User: The target is an extracellular solute-binding protein from Perkinsus. Where does this antibody Fv sit on it?

Target: MLVCPSIFHLARGRFGVMSQRSVGCCPAGTQVIYEVNVKCKDDETAKRFFGWLVNQGHVAEVMKNEGFSSAEVLMDAEDPLKLVARYVVDSMDDLEAYSSGPGVVLKKAGIEKFGDSFTATRRVLRSAHTVFK

Starting Fv: VH: EVQLVESGGGLVQPGGSLKLSCAASGFTFSDYSMNWVRQAPGKGLEWVARIVVVLGVYDTYYADSVKDRFTISRDDSKNTAYLQMNNLKTEDTAVYYCARNFVPYAGSIAYWGQGTLVTVSS VL: QTVVTQEPSLTVSPGGTVTLTCGSSTGAVTENNMANWVQQKPGQAPRGLIGSTNIRFSGTPARFSGSLLGGKAALTLSGVQPEDEAEYYCLLRIKNTRVFGGGTKLTVL

Structure prediction before any mutation:
Amino acid sequence: MLVCPSIFHLARGRFGVMSQRSVGCCPAGTQVIYEVNVKCKDDETAKRFFGWLVNQGHVAEVMKNEGFSSAEVLMDAEDPLKLVARYVVDSMDDLEAYSSGPGVVLKKAGIEKFGDSFTATRRVLRSAHTVFK
Amino acid sequence: EVQLVESGGGLVQPGGSLKLSCAASGFTFSDYSMNWVRQAPGKGLEWVARIVVVLGVYDTYYADSVKDRFTISRDDSKNTAYLQMNNLKTEDTAVYYCARNFVPYAGSIAYWGQGTLVTVSS
Amino acid sequence: QTVVTQEPSLTVSPGGTVTLTCGSSTGAVTENNMANWVQQKPGQAPRGLIGSTNIRFSGTPARFSGSLLGGKAALTLSGVQPEDEAEYYCLLRIKNTRVFGGGTKLTVL
Repeated sequence: MLVCPSIFHLARGRFGVMSQRSVGCCPAGTQVIYEVNVKCKDDETAKRFFGWLVNQGHVAEVMKNEGFSSAEVLMDAEDPLKLVARYVVDSMDDLEAYSSGPGVVLKKAGIEKFGDSFTATRRVLRSAHTVFK
Repeated sequence: EVQLVESGGGLVQPGGSLKLSCAASGFTFSDYSMNWVRQAPGKGLEWVARIVVVLGVYDTYYADSVKDRFTISRDDSKNTAYLQMNNLKTEDTAVYYCARNFVPYAGSIAYWGQGTLVTVSS
Repeated sequence: QTVVTQEPSLTVSPGGTVTLTCGSSTGAVTENNMANWVQQKPGQAPRGLIGSTNIRFSGTPARFSGSLLGGKAALTLSGVQPEDEAEYYCLLRIKNTRVFGGGTKLTVL
């Protein structure tokens, strides 16, 4: 029986960060969610950025990396200047490998194409449990 | 200057336990994945464990030879990585190195400590 | 269980060129294996040289280069110096693990 003990300090930045134990709770190699949150300067940039992500194949290029299993391009329901590229990655090891080489190249390509007309922030989430109807 | 200093090695009997420490300085410790690598006397290098960090999220990976006996961990407030070794065997006798990745979020091992000797003998 | 294979030993003259190889029992070595080369001189701690196949670390002399060659990772030393006499280990990423080769003892004569 897999039991997740009460762990008070999940992967929080500075305070009390400890590695997660894999005993009966969150097995090693658990899928992760990698989110790239984009804020564009103006509406024209947002349209061009969406086109670059989807129509010009940027997300498809990211998906060629080993361990990337699915992706979504999301548009914020209230702010038309905000986009999200959301990837499901099979493991933290796969995400680290992407980040050390291919991710650098692909991030640079976006900066070259759009300059200072957007900002991006990134976060990683663990896929701890999924429920379907 | 990147510095990694291992400690906690020593003589222990088979079935015993030992906890190694790796004190780090000269870089932002919380941004880097850390590894333990060992070298038995007169032998080659063997990767033991890694604790992966991407954007503040952690995960751990182990060699099959040590899985379920060894636990890698870190305390970012102390700039220290650890290797808890349980149920030690004579085959675990080695110099244990801690090692850091080259750049944040990269998987390649670049910087090494000087090592600490663990001897498992009756 | 994946075995990573390196030449046990190689000899090269000072100023010469030598290529060390690193193969995997599970198939061709690719960029995804992120080949990582490590030097160790007798009585010393290991020193990283190259990662991600061909990226030289800070302080790695330019005479060291990494590549993929014939389905293996390769470390090429051009213009070998006497101080390059050492053991050279290859480390490959294989799924969620890392596996060292047995090491190549390079003799400079």

Reply: The modelled site centres on a helix running from M92 to S100, which includes the acidic D93, D94 and E96. Alongside lie a strand bearing R122 to R126 and a loop bearing E66. Antibody residues are marked VH or VL, unmarked residues are the target's, and numbering is sequential along each chain. All structures and changes in binding here are predictions, not measurements.

User: What does VH Y105F + VH A110N do?

Reply: VH Y105 only brushes E96, S99 and S100, and VH A110 has no stable contact. Predicted affinity increases, so this mutant becomes the template, the design on which further substitutions are made. VH F105 forms a backbone-to-backbone hydrogen bond with S100, while VH N110 stays off the target. The loop may sit better against the helix, though either substitution could be responsible.

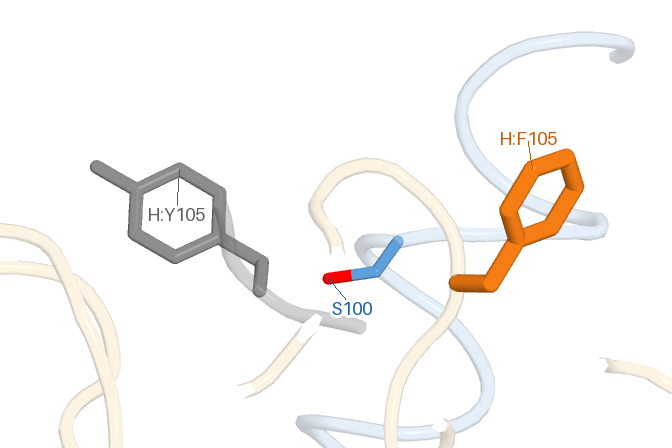
VH Y105F beside S100, with the old binder overlaid on the new pose, the old side chain gray, the new one orange and target residues blue. These views use one predicted model apiece and draw its polar contacts as dashes; the description keeps to bonds found in a majority of the models.

User: And VH V57T + VH G107N + VL R93Y?

Reply: VH V57 rests against M92 and V124, and VH G107 grazes E96. VL R93 forms salt bridges with E66, D93 and D94 and touches A97. Predicted affinity decreases sharply, and the antibody cannot be placed reliably. Losing a positive charge amid three carboxylates is a plausible cause.

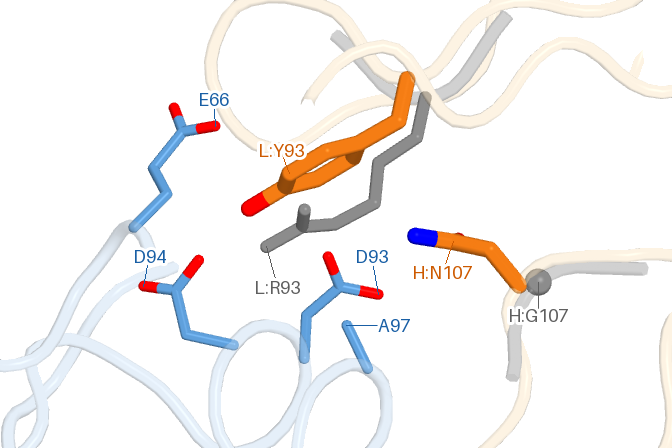
VL R93Y + VH G107N overlaid on the template's pose, near E66, D93, D94 and A97.

User: What about VH S33R + VH R50H + VH V54R?

Reply: VH S33 hydrogen-bonds to E96, VH R50 pairs with D93 and E96, and VH V54 nestles against M92, L95 and E96. There is a large decrease in predicted affinity, with no dependable pose. Histidine probably cannot replace the salt bridges, and two long arginines may crowd the helix.

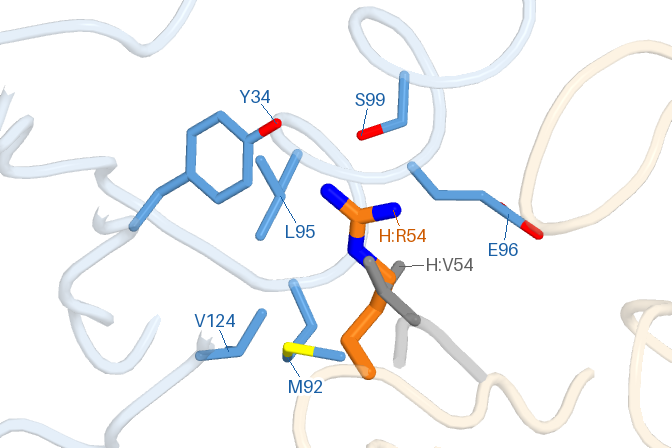
VH V54R overlaid on the template's pose, near M92, L95 and E96.

User: How does VH Y58A + VH N101D fare?

Reply: VH Y58 touches S19 and hydrogen-bonds through its backbone to R126; VH N101 hydrogen-bonds to E96. Predicted affinity decreases steeply. VH A58 keeps the backbone bond but loses S19, and VH Y61 loses its contact with A28. VH D101 puts a negative charge beside E96, likely turning attraction into repulsion.

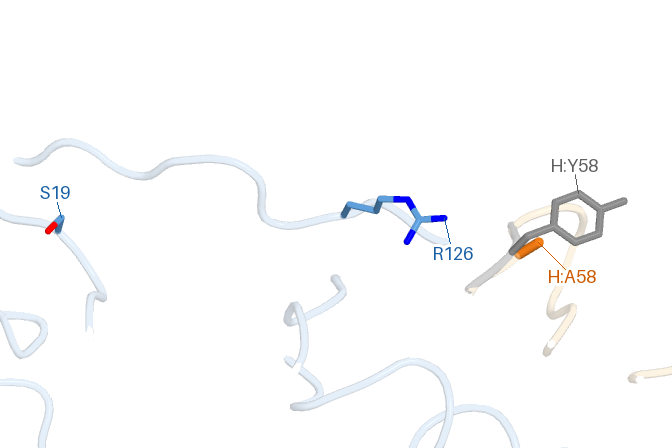
VH Y58A with S19 and R126.

User: And VH Y58D + VH P104N + VL R98N?

Reply: VH Y58 contacts S19 and R126, VH P104 lies against S100 and shares a backbone hydrogen bond with G101, and VL R98 pairs with D93. Predicted affinity decreases greatly. VH D58 keeps the R126 bond and gains a salt bridge to R21, but VH N104 only skims the target and VL N98 disengages. The losses along the helix seem to outweigh the new ion pair.

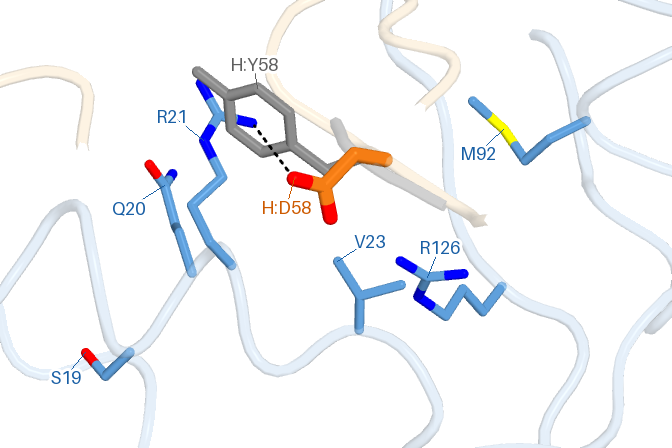
VH Y58D with S19, R21 and R126.

User: What happens with VH V54T + VH Y58F + VH F105G?

Reply: VH V54 contacts M92, L95 and E96, VH Y58 contacts S19 and R126, and VH F105 bonds to the backbone of S100. The predicted decrease in affinity is large. In a shifted pose, VH T54 retains only L95, VH F58 retains only R126, and VH G105 loses the backbone bond. Threonine may be too polar beside M92, and glycine may loosen its loop.

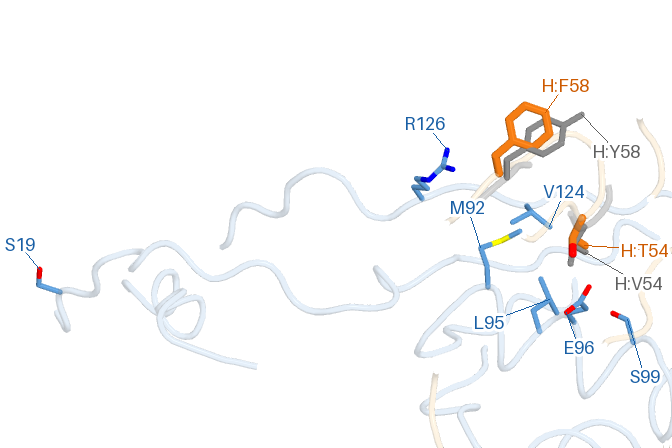
VH V54T + VH Y58F with S19, M92, L95, E96 and R126.

User: And VH V52N + VH P104Q + VH A106R?

Reply: VH V52 sits against M92 and E96, VH P104 against S100 and G101, and VH A106 against E96 and A97. Predicted affinity decreases. VH N52 adds hydrogen bonds to E96 and the M92 backbone, but VH N101 and VH Y61 lose theirs to the same partners. VH Q104 and VH R106 hardly reach S100. The mutant apparently just trades hydrogen bonds while giving up packing.

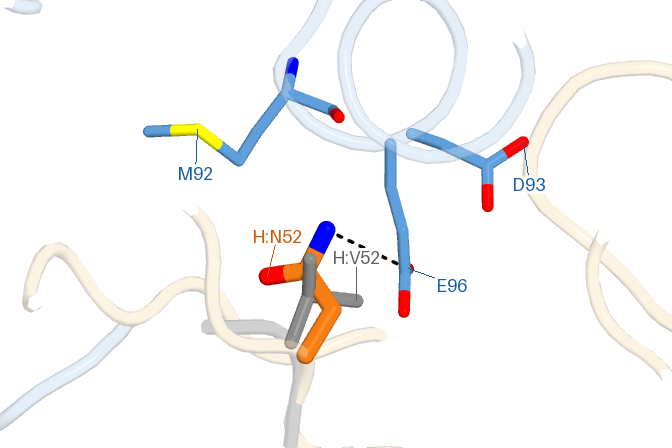
VH V52N with M92, D93 and E96.

User: What about VH V52I + VH V54W + VH G107Y?

Reply: Both valines touch M92 and E96, VH V54 also meets L95, and VH G107 grazes E96. Affinity is predicted to decrease. VH I52 adds D93, VH W54 lies against Y34, L95 and V124, and VH Y107 hydrogen-bonds to D93 and S100. However, the pose moves, breaking the links from VL N96 to S91 and VL R98 to D93. The extra bulk probably displaces useful contacts elsewhere.

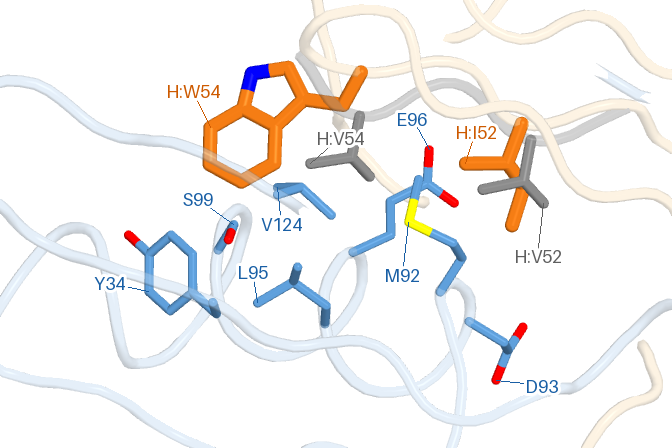
VH V54W + VH V52I with Y34, M92, D93, L95 and V124.

User: How about VH Y58E + VH P104R + VL R98W?

Reply: VH Y58 meets S19 and R126, VH P104 meets S100 and G101, and VL R98 pairs with D93. Predicted affinity decreases. The antibody shifts: VH E58 keeps just the backbone bond, VH R104 leaves the target, and VL W98 merely brushes D93. VH R50 also loses D93, so poorer charge pairing there is a likely contributor.

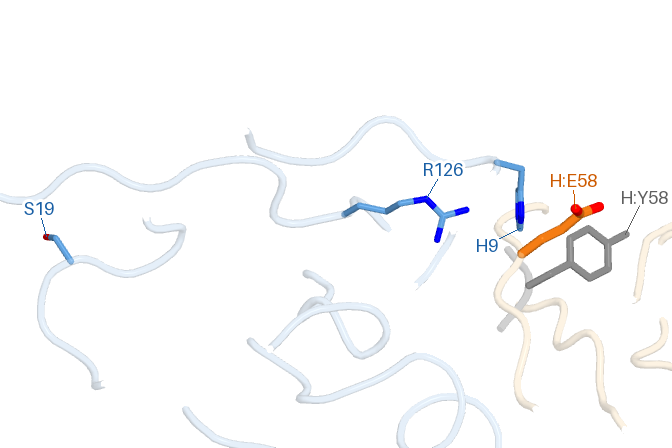
VH Y58E with H9, S19 and R126.

User: And VH V57Y + VH F105M + VL N32Y?

Reply: VH V57 spans M92 and V124, VH F105 bonds to S100, and VL N32 touches E66. The result is a decrease in predicted affinity. VH M105 and VL Y32 keep those partners, but VH Y57 loses M92 and nearby VH L55 loses V124. A large ring may fit this hydrophobic patch less well than valine.

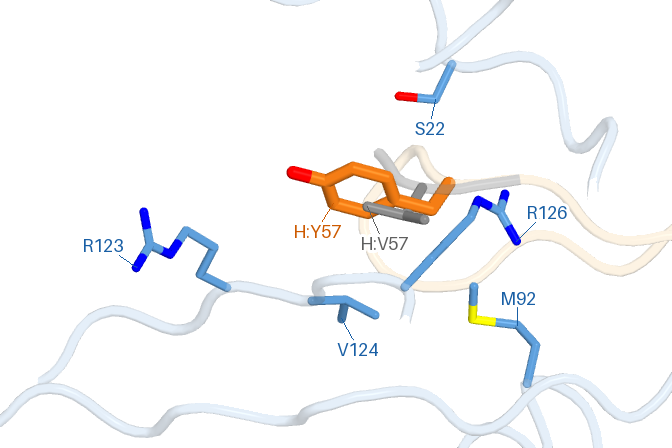
VH V57Y with M92, R123, V124 and R126.

User: What does VH Y58K + VL N32H + VL T97R do?

Reply: VH Y58 contacts S19 and R126, VL N32 touches E66, and VL T97 has no lasting contact. Predicted affinity increases, making this the template. VH K58 keeps the backbone bond, VL H32 lightly touches K64, N65 and E66, and VL R97 stays free. These contacts do not explain the gain, though added positive charge might suit the acidic helix.

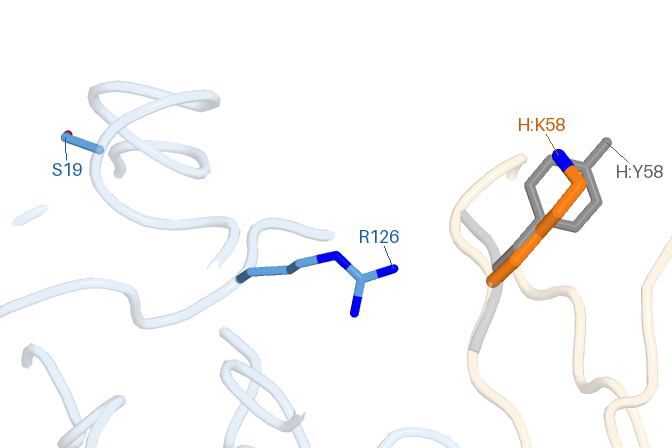
VH Y58K with S19 and R126.

User: And VH K58Y + VH V103N + VL H32N?

Reply: VH K58 bonds to R126, VH V103 has no stable contact, and VL H32 skims K64 to E66. Predicted affinity decreases sharply. VH Y58 keeps the bond, VH N103 stays off the target, and VL N32 rests on E66. Elsewhere, VH F105 loses a contact it has with G101 in the template, and VH A106 loses E96. Their loop may be disturbed, but the cause is unclear.

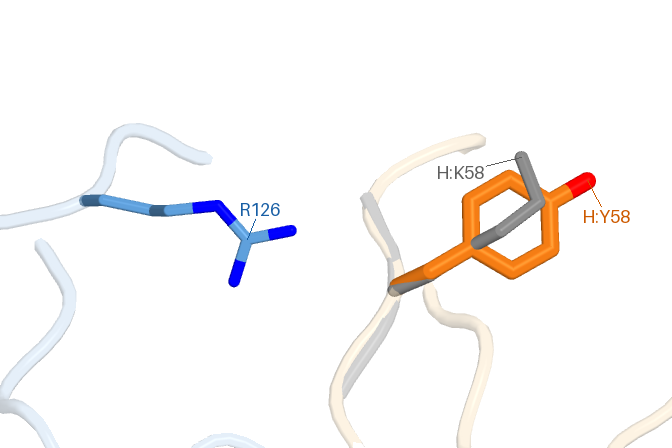
VH K58Y with R126.

User: What about VH K58T + VH F105L + VL R93K?

Reply: VH K58 bonds to R126, VH F105 lies against G101, and VL R93 bridges E66, D93 and D94. A large decrease in affinity is predicted. VH T58 keeps its bond, VH L105 only grazes S100, and VL K93 retains a salt bridge to D94 alone. Lysine preserves the charge, but probably cannot span several acids as arginine's broad guanidinium group does.

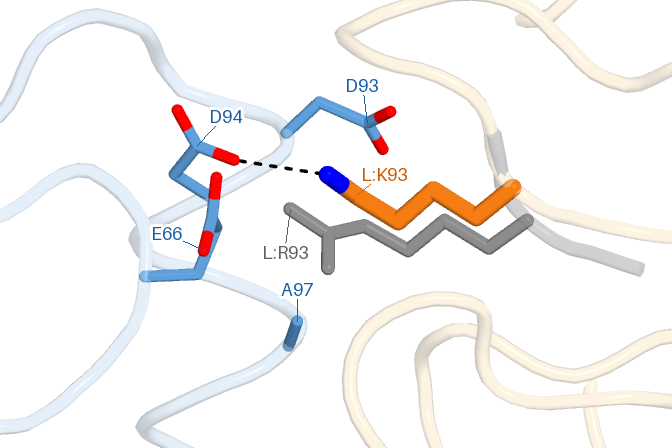
VL R93K with E66, D93, D94 and A97.

User: And VH K58V + VH V103N + VL R93K?

Reply: In the template, VH K58 holds R126, VH V103 is free, and VL R93 engages the same three acids. Predicted affinity again decreases greatly. VH V58 keeps the bond, VH N103 remains free, and VH F105 loses G101. VL K93 once more pairs only with D94, which strengthens the case for arginine without isolating it.

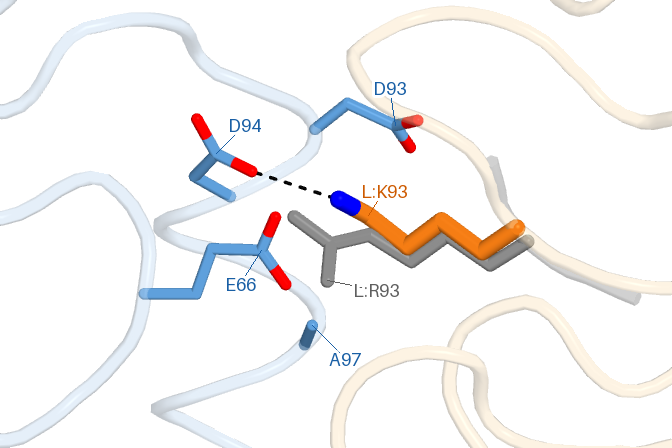
VL R93K beside E66, D93, D94 and A97.

User: How does VH V52Y + VH N101T fare?

Reply: VH V52 contacts M92 and E96, and VH N101 hydrogen-bonds to E96. Predicted affinity decreases steeply. VH Y52 gains a hydrogen bond to D93, but VH Y61 loses its bond to that residue's backbone, and VH T101 lets go of E96. Crowding by the ring and the loss of an E96 partner may both matter.

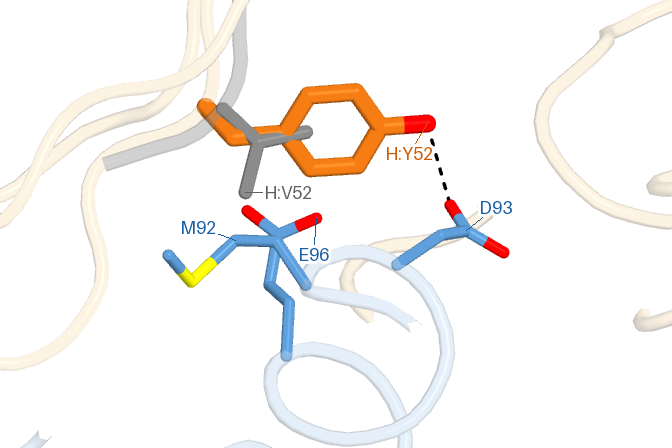
VH V52Y with M92, D93 and E96.

User: What happens with VH V54N + VH D59F?

Reply: VH V54 sits against M92, L95 and E96, while VH D59 touches M92 and forms a salt bridge with R126. Predicted affinity decreases sharply, and no trustworthy pose emerges. Plausibly, asparagine suits the hydrophobic patch poorly, while phenylalanine adds bulk and removes an ion pair.

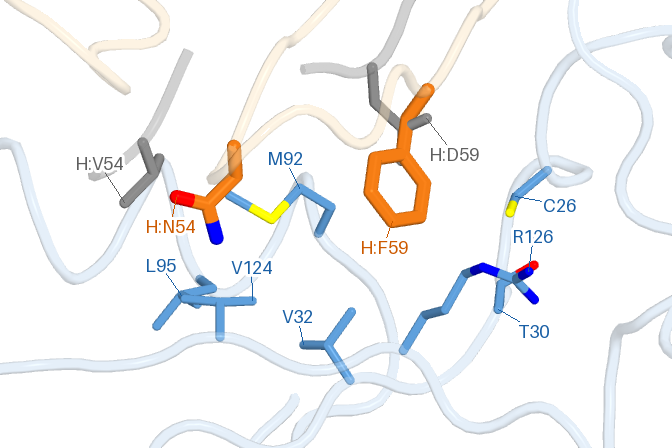
VH D59F + VH V54N with M92, L95, V124 and R126.

User: And VH K58Y + VH V103N + VH I109T?

Reply: VH K58 bonds to R126, and neither VH V103 nor VH I109 has a stable contact. Predicted affinity increases, and this becomes the template. VH Y58 keeps the bond, VH N103 brushes S100, and VH T109 stays off the target. VH A106 loses E96 and VL R93 loses E66, so the contacts do not account for the gain. The same first two substitutions fare far worse alongside VL H32N, suggesting that VL H32, VH T109 or both make the difference.

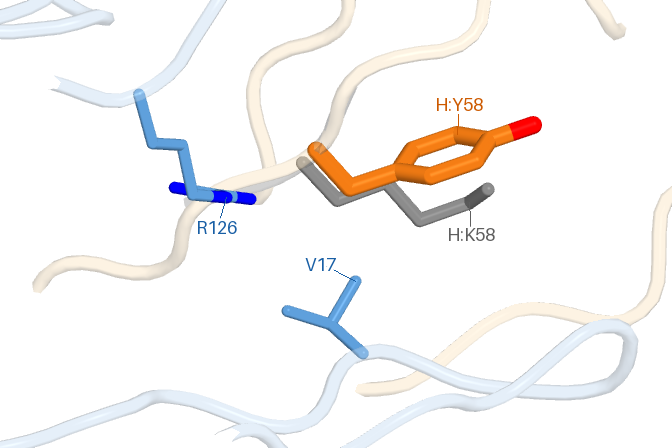
VH K58Y with V17 and R126.

User: Which design is best overall?

Reply: This last template, whose predicted affinity is far above the start's and whose interface is modelled with confidence. It carries VH V103N + VH Y105F + VH I109T + VH A110N + VL N32H + VL T97R.

Final Fv: VH: EVQLVESGGGLVQPGGSLKLSCAASGFTFSDYSMNWVRQAPGKGLEWVARIVVVLGVYDTYYADSVKDRFTISRDDSKNTAYLQMNNLKTEDTAVYYCARNFNPFAGSTNYWGQGTLVTVSS VL: QTVVTQEPSLTVSPGGTVTLTCGSSTGAVTEHNMANWVQQKPGQAPRGLIGSTNIRFSGTPARFSGSLLGGKAALTLSGVQPEDEAEYYCLLRIKNRRVFGGGTKLTVL

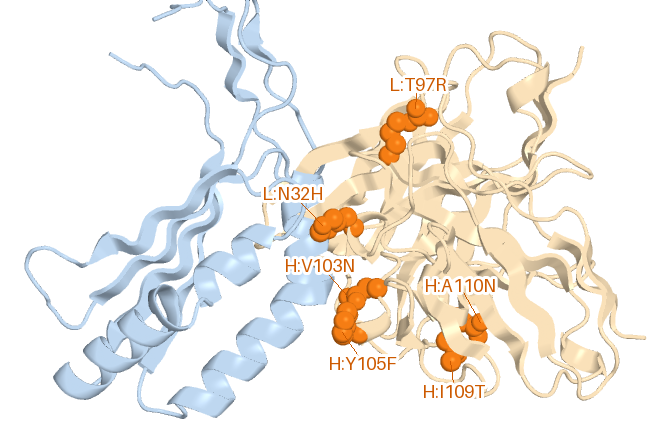
The final complex, with the target pale blue, the binder pale orange and side chains that differ from the start as orange spheres.

User: What does this target want from a binder?

Reply: The predictions favor arginines facing the acidic helix: VH R50 for D93 and E96, VL R93 for D93 and D94, and VL R98 for D93. Neutral hydrogen-bonding groups complete this network, with VH S33 at E96, VH Y61 at the D93 backbone and VL N96 at S91. Over M92, L95 and V124, they favor compact hydrophobic side chains, namely VH V52, VH V54, VH L55 and VH V57.

They also favor retaining VH N101, VH P104 and VH F105 in the loop beside the helix, VH D59 by M92, and VL H32 near E66. VH position 58 holds R126 through its backbone, and both tyrosine and lysine appear there in improved designs.

Mutants that replace those arginines, even with lysine, put an acid beside E96, or make the valines bulky or polar all have lower predicted affinity, sometimes despite new contacts. Because every mutant combines substitutions, each preference at a single position remains an inference.